The binder covers a stretch of β-strands, loops and a short helix on its target, a DUF669 domain-containing protein from Candidatus Altiarchaeales archaeon WOR_SM1_86-2. Aromatic and aliphatic side chains line the strands, while the neighbouring loops carry lysines and asparagines.

Target sequence: MDLGFEQLLAEHQQEFSEAEVFDNWMPPVGTYVVSITKFDSGQGSKNDMNLLWWKPTCMIEDVQLEINGKTFTIFYSTKACGIFKGAARVISEDATLNDIVEAHKVFEKSVGIVAEVEILITVAKNGKEYKNCYFRRILKTTASSADVDQAPVEGQAVEAPVDAPLPEPVEAPPVV

The starting design, a three-helix minibinder of 64 residues: SEYEEEEAAYQALFNAFMQELRGQFGISTEEAVDAVADLAEYTENAEEFQEEFEAFIEELKANQ

A model of the two together, with the target as the first chain:
Amino acid sequence: MDLGFEQLLAEHQQEFSEAEVFDNWMPPVGTYVVSITKFDSGQGSKNDMNLLWWKPTCMIEDVQLEINGKTFTIFYSTKACGIFKGAARVISEDATLNDIVEAHKVFEKSVGIVAEVEILITVAKNGKEYKNCYFRRILKTTASSADVDQAPVEGQAVEAPVDAPLPEPVEAPPVV
Amino acid sequence: SEYEEEEAAYQALFNAFMQELRGQFGISTEEAVDAVADLAEYTENAEEFQEEFEAFIEELKANQ
């Protein structure tokens, strides 16, 4: 083995290990139970305040699926405020939410939420298919950390993602 | 409902463009957001947004 080449490999190891393998993976069209495992947000550096973005990361939570434990991301932005607002309304369970600061805080506190999502196809003009992910309802919130005396019963498995939600996709997205 | 379809299209394209810029060109999330946001600012609808992004990608390839 050429020792000089091995040193060159080692010099790139950190960059290699940090490199993302970019694929646009989302689960196939259908309904899934996910948890939100990470949340990032930010703004553009060149423009004013109308260019905000939010990026939750979701993980599949269904031990019966081969894809259990796989993750995917969703990017929201102020260019599609209605989509962002709709997601925030579902996650907060507040259908009247209309304050963007509140929507942001909803997502800042969303890690650990378990939700039902629906994956649908949008076909772009060039014929390329893209997946959109829509939050549909909350199965487990993070709001229950308040009172130890009540011993919130988190282990109720009765309504865990059951066989019933193999729904036909609703063609229309959930919007106001 | 046409506004709902338009926003869904913007959402799908925004996600796809972010992944393409980061994946094919190694652009950071923040830089990719700036590029996509600039293109979205100059367009009136999702169709124009897609066309401008494809032109932008062609320009990036030509400059490599």
């Amino acid at each position: 083995m050429d020792l000089g080449f091995e040193q060159l490999l080692a010099e790139h190891q950190q960059e290699f290990s940090e490199a993302e393998v970019f694929d646009n993976w989302m689960p196939p069209v259908g309904t899934y139970v996910v948890s939100i495992t990470k949340f990032d947000s930010g703004q553009g550096s060149k423009n004013d305040m109308n260019l905000l973005w939010w990026k939750p990361t979701c993980m599949i939570e269904d031990v019966q699926l081969e894809i259990n434990g796989k993750t995917f991301t969703i990017f929201y932005s102020t260019k599609a405020c209605g989509i962002f607002k709709g997601a925030a309304r579902v996650i907060s369970e507040d259908a009247t939410l209309n304050d963007i600061v509140e929507a942001h805080k909803v997502f800042e506190k969303s890690v650990g939420i378990v939700a039902e999502v629906e994956i649908l196809i949008t076909v772009a003009k060039n014929g390329k298919e893209y997946k959109n992910c829509y939050f549909r309802r909350i199965l487990k919130t993070t709001a229950s950390s308040a009172d130890v005396d009540q011993a919130p019963v988190e282990g109720q498995a009765v309504e865990a993602p059951v066989d019933a939600p193999l729904p036909e996709p609703v063609e229309a997205p959930p919007v106001v | 409902s046409e506004y709902e379809e338009e926003e869904a299209a913007y959402q799908a394209l925004f996600n796809a463009f972010m992944q393409e810029l980061r994946g094919q060109f190694g652009i950071s999330t923040e830089e990719a957001v700036d590029a996509v946001a600039d293109l979205a600012e100059y367009t009136e609808n999702a169709e124009e947004f897609q066309e401008e992004f494809e032109a932008f990608i062609e320009e990036l390839k030509a400059n490599q």

The binder's first helix lies across target Phe75, Ile83 and Asn132, its second meets target Leu51 and Trp53, and its third reaches the loop around target Asn126. All structures and binding outcomes here are computed predictions, not measurements. Each round makes one or more swaps in the parent, meaning the best binder so far.

Could Glu7Phe with Gly23Met cost the binder some of its predicted grip? In the first helix, Glu7 rests against target Ala80 and Ile83 and hydrogen-bonds to the backbone of Gly82 and Ile83. Binder Gly23 grazes target Phe22.

Result: Yes, the predicted grip loosens sharply, and the parent stays. No reliable bound arrangement emerges. Phenylalanine cannot make glutamate's hydrogen bonds, a plausible cause, though either swap could be responsible.

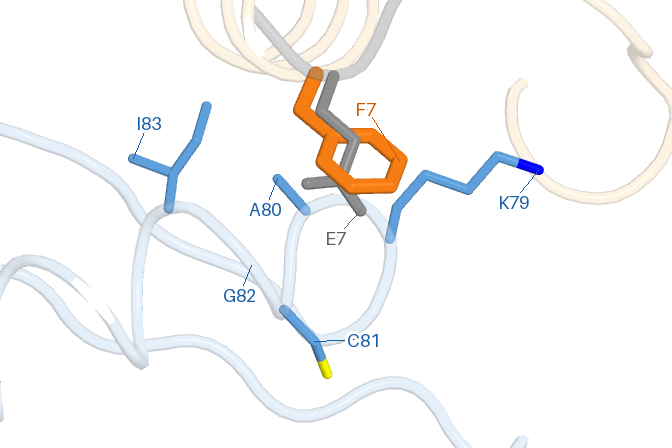
Glu7Phe beside target Ala80, Gly82 and Ile83, with the old side chain gray, the new one orange and target residues blue. Throughout, dashed lines are the polar contacts of just the one model drawn; some don't hold up in repeat predictions, and the text doesn't count them.

In the model, do Tyr10Leu, Ala37Ile and Glu41Met tighten or loosen the complex? Binder Tyr10 brushes target Lys79 and Ala80. In the second helix, Ala37 sits against target Leu51, and Glu41 just reaches target Asn47.

Result: They loosen the modelled complex and are dropped. The binder's placement is too uncertain for contacts to explain why, although branched isoleucine might crowd a space that suits alanine.

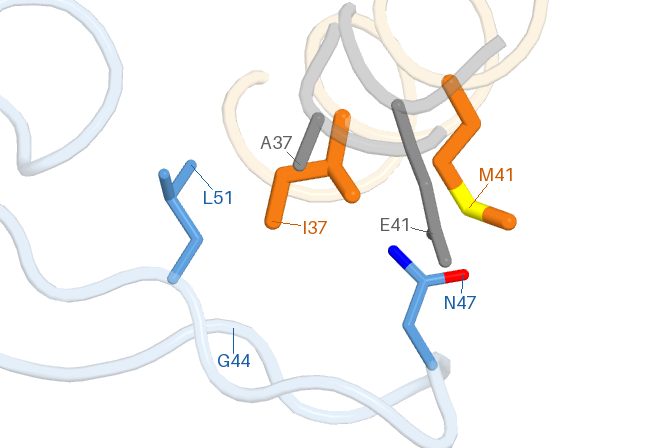
Ala37Ile and Glu41Met near target Gly44, Asn47 and Leu51.

Is the Gln50Arg variant expected to keep, gain or lose binding? Gln50, in the binder's third helix, hydrogen-bonds to target Asn126.

Result: It is expected to gain binding and becomes the parent. Arg50 lies against target Asn126 without the hydrogen bond, and binder Val33 picks up target Gly44. The long, flexible side chain may let the binder settle better against this loop.

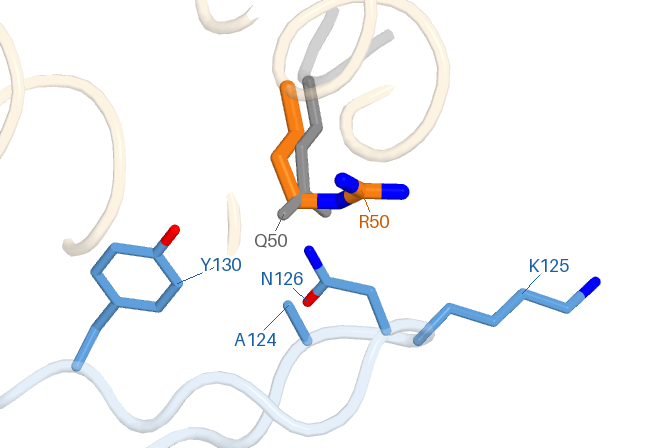
Gln50Arg near target Lys125, Asn126 and Tyr130.

Does the Arg50Tyr variant gain or lose predicted affinity? The swap replaces the arginine resting on target Asn126.

Result: It loses predicted affinity, so arginine stays. Tyr50 still meets target Asn126, but binder Val33 and Asp34 lose their packing against target Gly44, and Asp34 against target Ser45 too. The bulky phenol ring may nudge the binder enough to disturb the second helix.

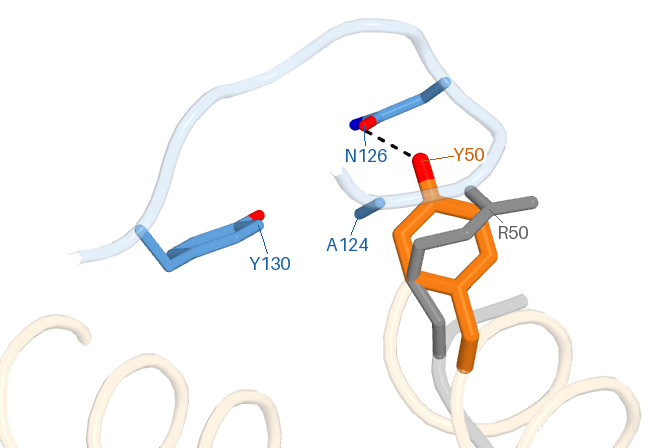
Arg50Tyr beside target Ala124, Asn126 and Tyr130.

Is the Gln24Glu variant predicted to bind more tightly than the parent? Gln24, in the binder's first helix, has no lasting contact with the target.

Result: No, predicted binding is essentially unchanged, and the swap is not kept. Binder Glu24 forms a hydrogen bond to target Asn24. At the rim of an interface, such a bond may do little more than replace one with water.

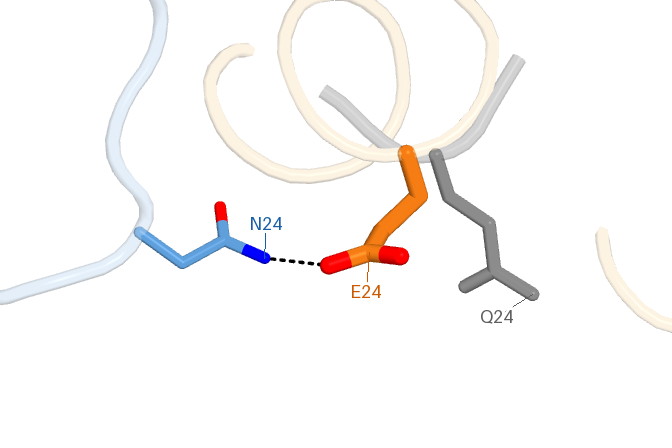
Gln24Glu beside target Asn24.

Good or bad for modelled binding: Asn63Gln? Asn63 sits at the end of the binder's third helix and does not engage the target.

Result: Neither good nor bad in the model, and the parent stands. Gln63 also stays clear of the target, which probably explains the tie. Elsewhere, binder Phe14 gains target Trp53, while binder Val33 loses target Gly44 and Leu51.

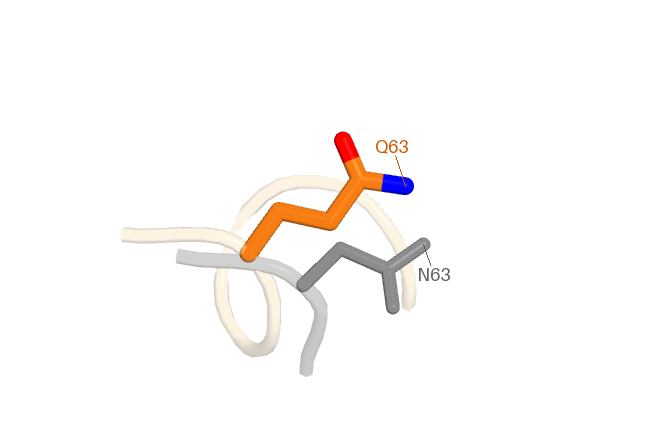
Asn63Gln, with no target residue near enough to draw.

Could Ala9His with Ala40Tyr cost the binder some of its modelled grip? Ala9, in the first helix, skims target Thr122, and Ala40, in the second, touches target Lys79.

Result: No, the modelled grip tightens, and both swaps are carried forward. His9 meets target Thr122 and Ala124, Tyr40 spans target Leu51 and Lys79, and binder Phe14 gains target Trp53. The larger side chains probably cover surface that alanine cannot reach, though their separate shares are unknown.

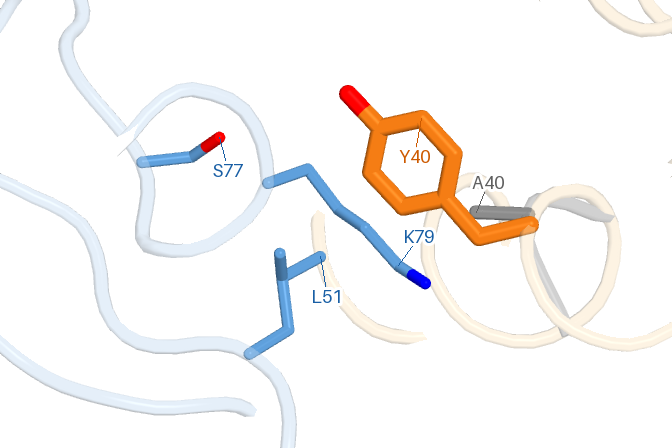
Ala40Tyr among target Leu51, Ser77 and Lys79.

In the computation, do Ala12Pro and Gly23Asp tighten or loosen the complex? Binder Ala12 touches target Tyr130, and its backbone hydrogen-bonds to target Asn132. Binder Gly23 only brushes target Phe22.

Result: They loosen the computed complex greatly and are discarded. Pro12 touches target Tyr130 and Asn132, but the hydrogen bond is gone, and binder Gln11 loses target Asn132. Proline likely distorts the first helix. The binder's new Asp23 also grazes the target's own Asp23, so charge repulsion may contribute.

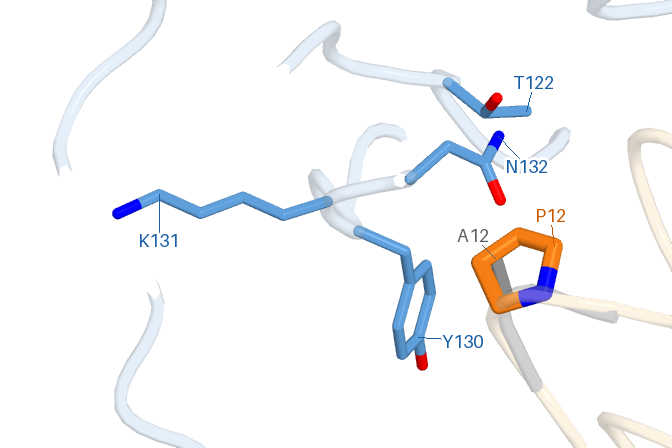
Ala12Pro near target Thr122, Tyr130 and Asn132, with the old binder laid onto the new pose.

Would a variant with Asp34Phe and Asp38Glu be expected to keep, gain or lose binding? In the second helix, Asp34 nestles against target Gly44, Ser45 and Lys46, hydrogen-bonding to that loop's backbone and to the serine. Binder Asp38 forms a salt bridge with target Lys46.

Result: It is expected to lose binding, so the parent remains. Glu38 keeps the salt bridge, but Phe34 merely leans on target Ser45. The missing hydrogen bonds seem the likelier cause, since a phenyl ring cannot replace a carboxylate as a partner for backbone amides.

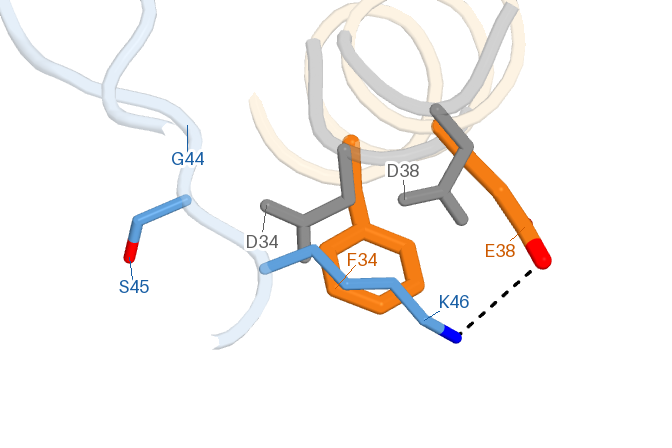
Asp34Phe and Asp38Glu beside target Gly44, Ser45 and Lys46.

Does the binder gain or lose computed affinity with His9Ile and Phe14Ile? His9 touches target Thr122 and Ala124, while Phe14, midway along the first helix, sits among target Trp53, Phe75, Tyr76 and Ser77.

Result: It loses computed affinity, and neither swap is kept. Ile9 retains histidine's partners. Ile14 reaches only target Phe75 and Lys79, and binder Arg22 and Thr29 lose target Phe75. Isoleucine probably fills this aromatic patch less well than a broad, flat ring.

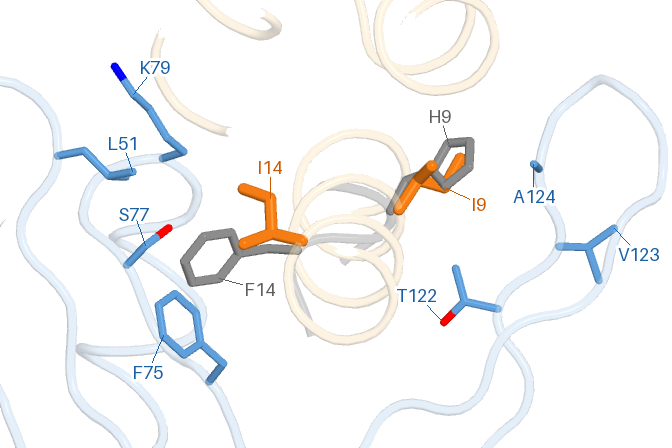
Phe14Ile and His9Ile with target Phe75, Lys79, Thr122 and Ala124.

With Glu30Ser and Asp34Ser, is the binder predicted to hold the target more tightly than the parent does? Second-helix Glu30 touches target Ser45 and bonds to it backbone to backbone, while binder Asp34 hydrogen-bonds to target Ser45 and Lys46.

Result: No, predicted binding is weaker, and the parent stays. Ser30 has no stable contact, and Ser34 hardly meets the loop. Polarity alone seems insufficient here, perhaps because serine lacks the reach and charge of the acids.

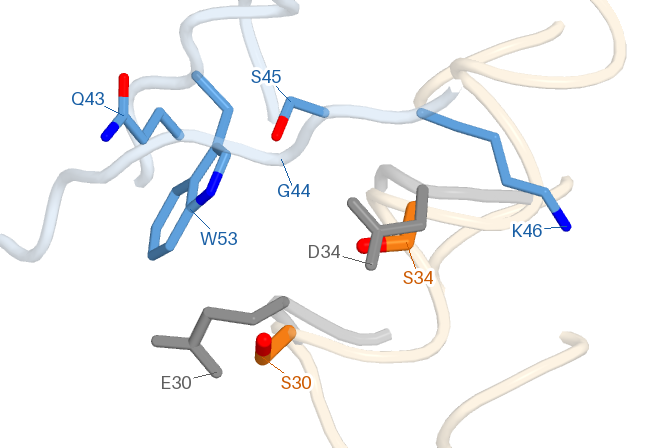
Asp34Ser and Glu30Ser near target Gly44, Ser45, Lys46 and Trp53.

Good or bad for predicted binding: Gln11Glu with Arg22Leu? In the first helix, Gln11 hydrogen-bonds to the backbone of target Phe75 and touches target Tyr76, Ile83 and Asn132. Binder Arg22 forms a salt bridge with target Glu20 and lies on target Phe22 and Phe75, near the like-charged Lys55.

Result: Bad, by prediction, and both are dropped. The binder shifts, and Glu11 bonds to the backbone of target Gly82 and Ile83, while binder Glu7 loses its bond there. Leu22 meets target Lys55 and Phe75 but cannot form the salt bridge. Either change could account for the loss.

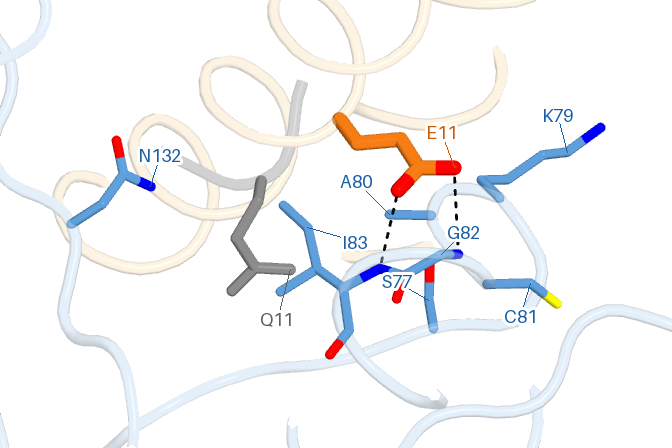
Gln11Glu near target Ala80, Gly82, Ile83 and Asn132.

Could Gln11Glu alone cost the binder some of its computed grip? It turns the amide that bonds to the backbone of target Phe75 into an acid.

Result: Yes, the computed grip loosens drastically, so Gln11 stays. Glu11 again takes the backbone of target Gly82 and Ile83 as the binder shifts. Binder Glu7 loses its bond to target Gly82, and binder Ala8 its bond to target Asn132. Glutamate lacks glutamine's hydrogen-bond donor and appears to compete for Glu7's site. By comparison, Arg22Leu seems to soften the damage.

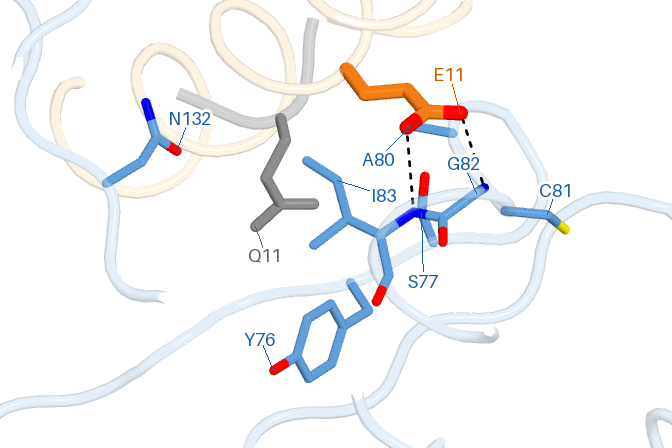
Gln11Glu with target Tyr76, Gly82, Ile83 and Asn132.

In the model, do Gly23Trp and Val33Lys tighten or loosen the complex? Binder Gly23 skims target Phe22, and Val33, in the second helix, is tucked against target Gly44, Leu51 and Trp53.

Result: They loosen the modelled complex severely and are set aside. With no dependable placement, the reason is uncertain. Lysine may force a charge into a hydrophobic patch, and tryptophan may be too large a replacement for glycine.

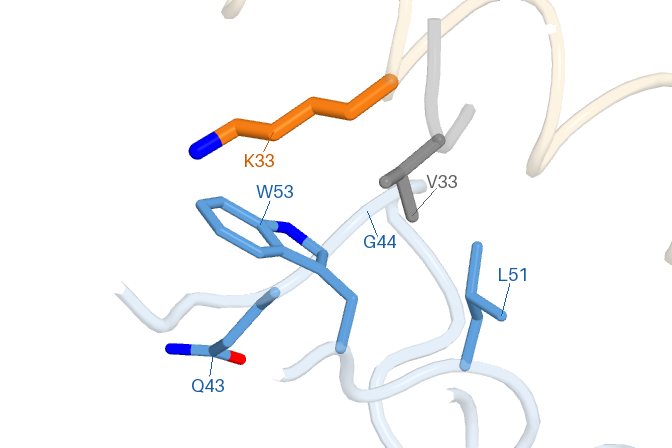
Val33Lys beside target Gly44, Leu51 and Trp53.

Should we expect Glu7Lys with Gln11Glu to keep, gain or lose binding? Binder Glu7 touches target Ala80 and bonds to the backbone of target Gly82, while binder Gln11 bonds to that of target Phe75.

Result: Binding is expected to fall, and the parent stands. Lys7 finds no steady partner, and the binder shifts once more, with Glu11 on the backbone of target Gly82 and Ile83. The loss is milder than with Gln11Glu alone, perhaps because two acids no longer compete for one site.

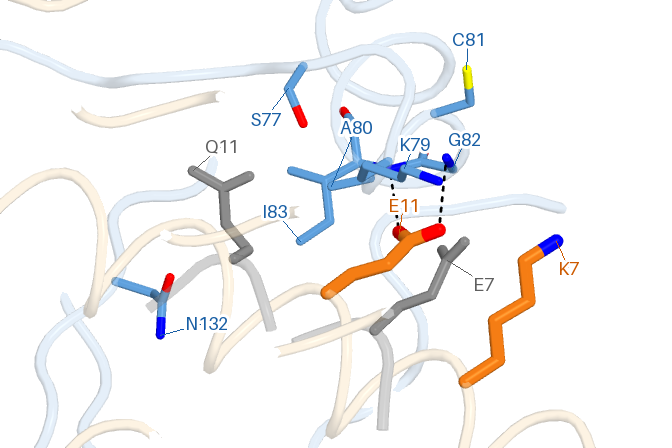
Gln11Glu and Glu7Lys near target Ala80, Gly82 and Ile83.

Do His9Met and Gln19Met bring a gain or a loss in predicted affinity? His9 rests on target Thr122 and Ala124. Further along the first helix, Gln19 touches target Asn24 and Phe75 and hydrogen-bonds to target Thr73.

Result: A gain in predicted affinity, making this the new parent. Met9 adds target Val123 to histidine's partners, Met19 keeps the packing without the hydrogen bond, and binder Glu7 settles against target Gly82. Flexible, nonpolar methionine may mould well to these surfaces, but neither swap can be credited alone.

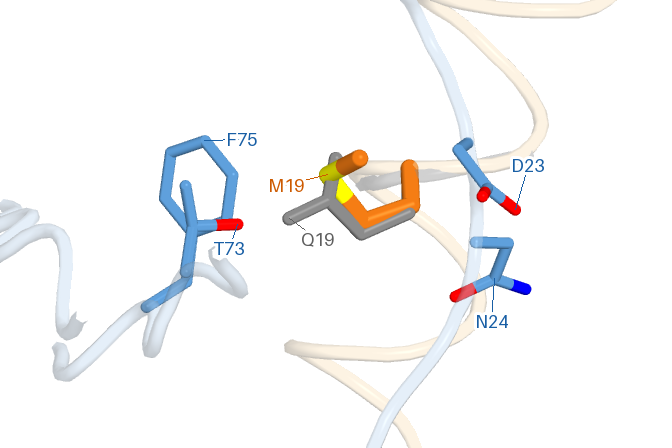
Gln19Met beside target Asn24, Thr73 and Phe75.

Does a variant with Glu7Lys and Ala12Ile bind more tightly than the parent in the model? Binder Glu7 touches target Ala80, Gly82 and Ile83 and bonds to the backbone of target Cys81 and Gly82. The backbone of binder Ala12 bonds to target Asn132.

Result: No, modelled binding is far weaker, and both are dropped. Lys7 keeps only target Ala80. Ile12 presses on target Thr122 and Asn132, while binder Ala8 loses its bond to that asparagine and binder Met9 loses target Val123 and Ala124. Lysine probably suits the backbone amides at the start of the target's helix poorly, and isoleucine may wedge the surfaces apart.

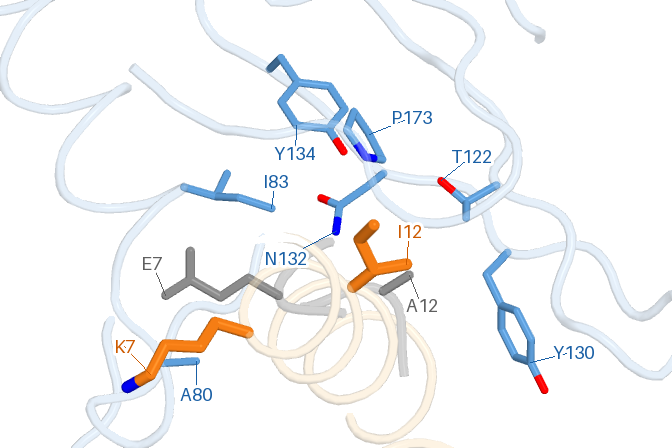
Ala12Ile and Glu7Lys with target Ala80, Ile83, Thr122 and Asn132.

Good or bad for computed binding: Ala8Val, Gln11Tyr and Arg50His? The backbone of Ala8 bonds to target Asn132. Binder Gln11 bonds to target Phe75 and touches target Tyr76, Ile83 and Asn132, and binder Arg50 lies on target Asn126 and Tyr130.

Result: Good, as computed, and all three are kept. Val8 retains the backbone bond and adds target Thr122. Tyr11 keeps glutamine's packing, adds target Ile74 and Tyr134, and bonds to the backbone of target Cys133 instead. His50 hydrogen-bonds to target Tyr130, and binder Tyr3 gains target Gly82, Ile83 and Tyr134. Tyr11 plausibly fills a largely hydrophobic site while still offering a hydrogen-bond donor, though the credit cannot be divided.

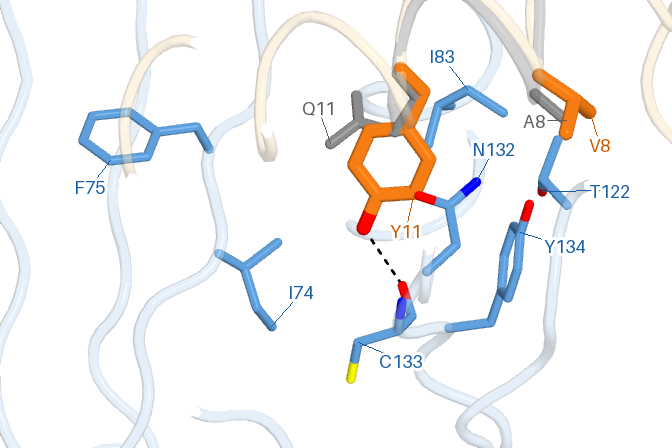
Gln11Tyr and Ala8Val among target Ile74, Thr122, Cys133 and Tyr134.

Could Arg22Trp, Gly23Leu and Tyr40Met cost the binder some of its predicted grip? Arg22 lies on target Phe22 and Phe75 near Lys55, binder Gly23 grazes target Phe22, and binder Tyr40 covers target Leu51 and Lys79.

Result: Yes, the predicted grip loosens, and the parent stays. Trp22 meets target Lys55, Thr73 and Phe75, Leu23 reaches target Asn24, and Met40 keeps tyrosine's partners. Despite some gains elsewhere, binder Thr29, Val36 and Asp38 lose target Phe75, Leu51 and Asn47, respectively. The added bulk may unseat the second helix, but the contacts point to no single swap.

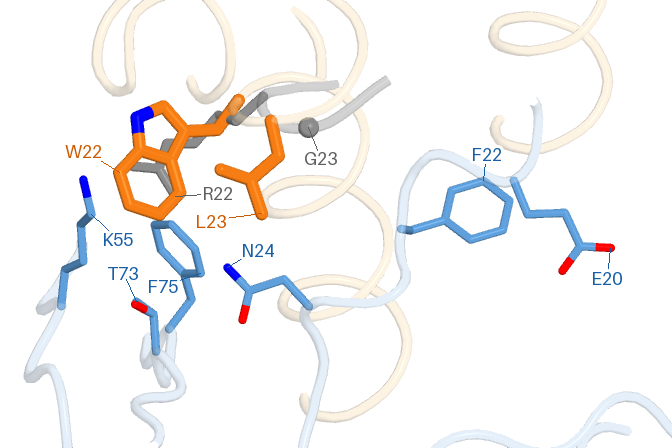
Arg22Trp and Gly23Leu near target Phe22, Asn24, Lys55 and Phe75.

The best design overall carries Ala8Val, Ala9Met, Gln11Tyr, Gln19Met, Ala40Tyr and Gln50His. It is predicted to bind far better than the starting design, and its interface is modelled with confidence.

Its sequence: SEYEEEEVMYYALFNAFMMELRGQFGISTEEAVDAVADLYEYTENAEEFHEEFEAFIEELKANQ

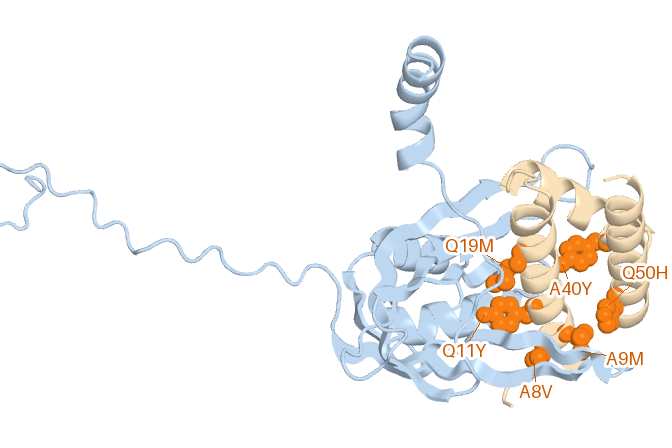
The whole final complex, with the target pale blue, the binder pale orange and the side chains that differ from the start as orange spheres.

What does this target want from a binder? The predictions favor a first helix with aromatic anchors: Phe14 against target Trp53 and Phe75, and Tyr11 among target Ile74, Ile83 and Tyr134. They favor nonpolar packing around these, from binder Val8, Met9 and Met19, and from Val33 and Tyr40 on the second helix, although the evidence for each comes from combined swaps. They also favor acids where target backbone is exposed, with binder Glu7 at target Gly82 and binder Asp34 at target Ser45 and Lys46. At binder position 50, arginine does better than glutamine or tyrosine, and histidine is part of the best combination.

The predictions argue most clearly against glutamate at binder position 11. Grouped swaps also suggest avoiding loss of the acids at 7 and 34, proline or isoleucine at 12, loss of the ring at 14, and a charge at 33. Every variant replacing binder Gly23 fares worse, though always alongside other swaps. Conservative swaps at the rim or away from the interface, as at binder positions 24 and 63, offer no predicted benefit.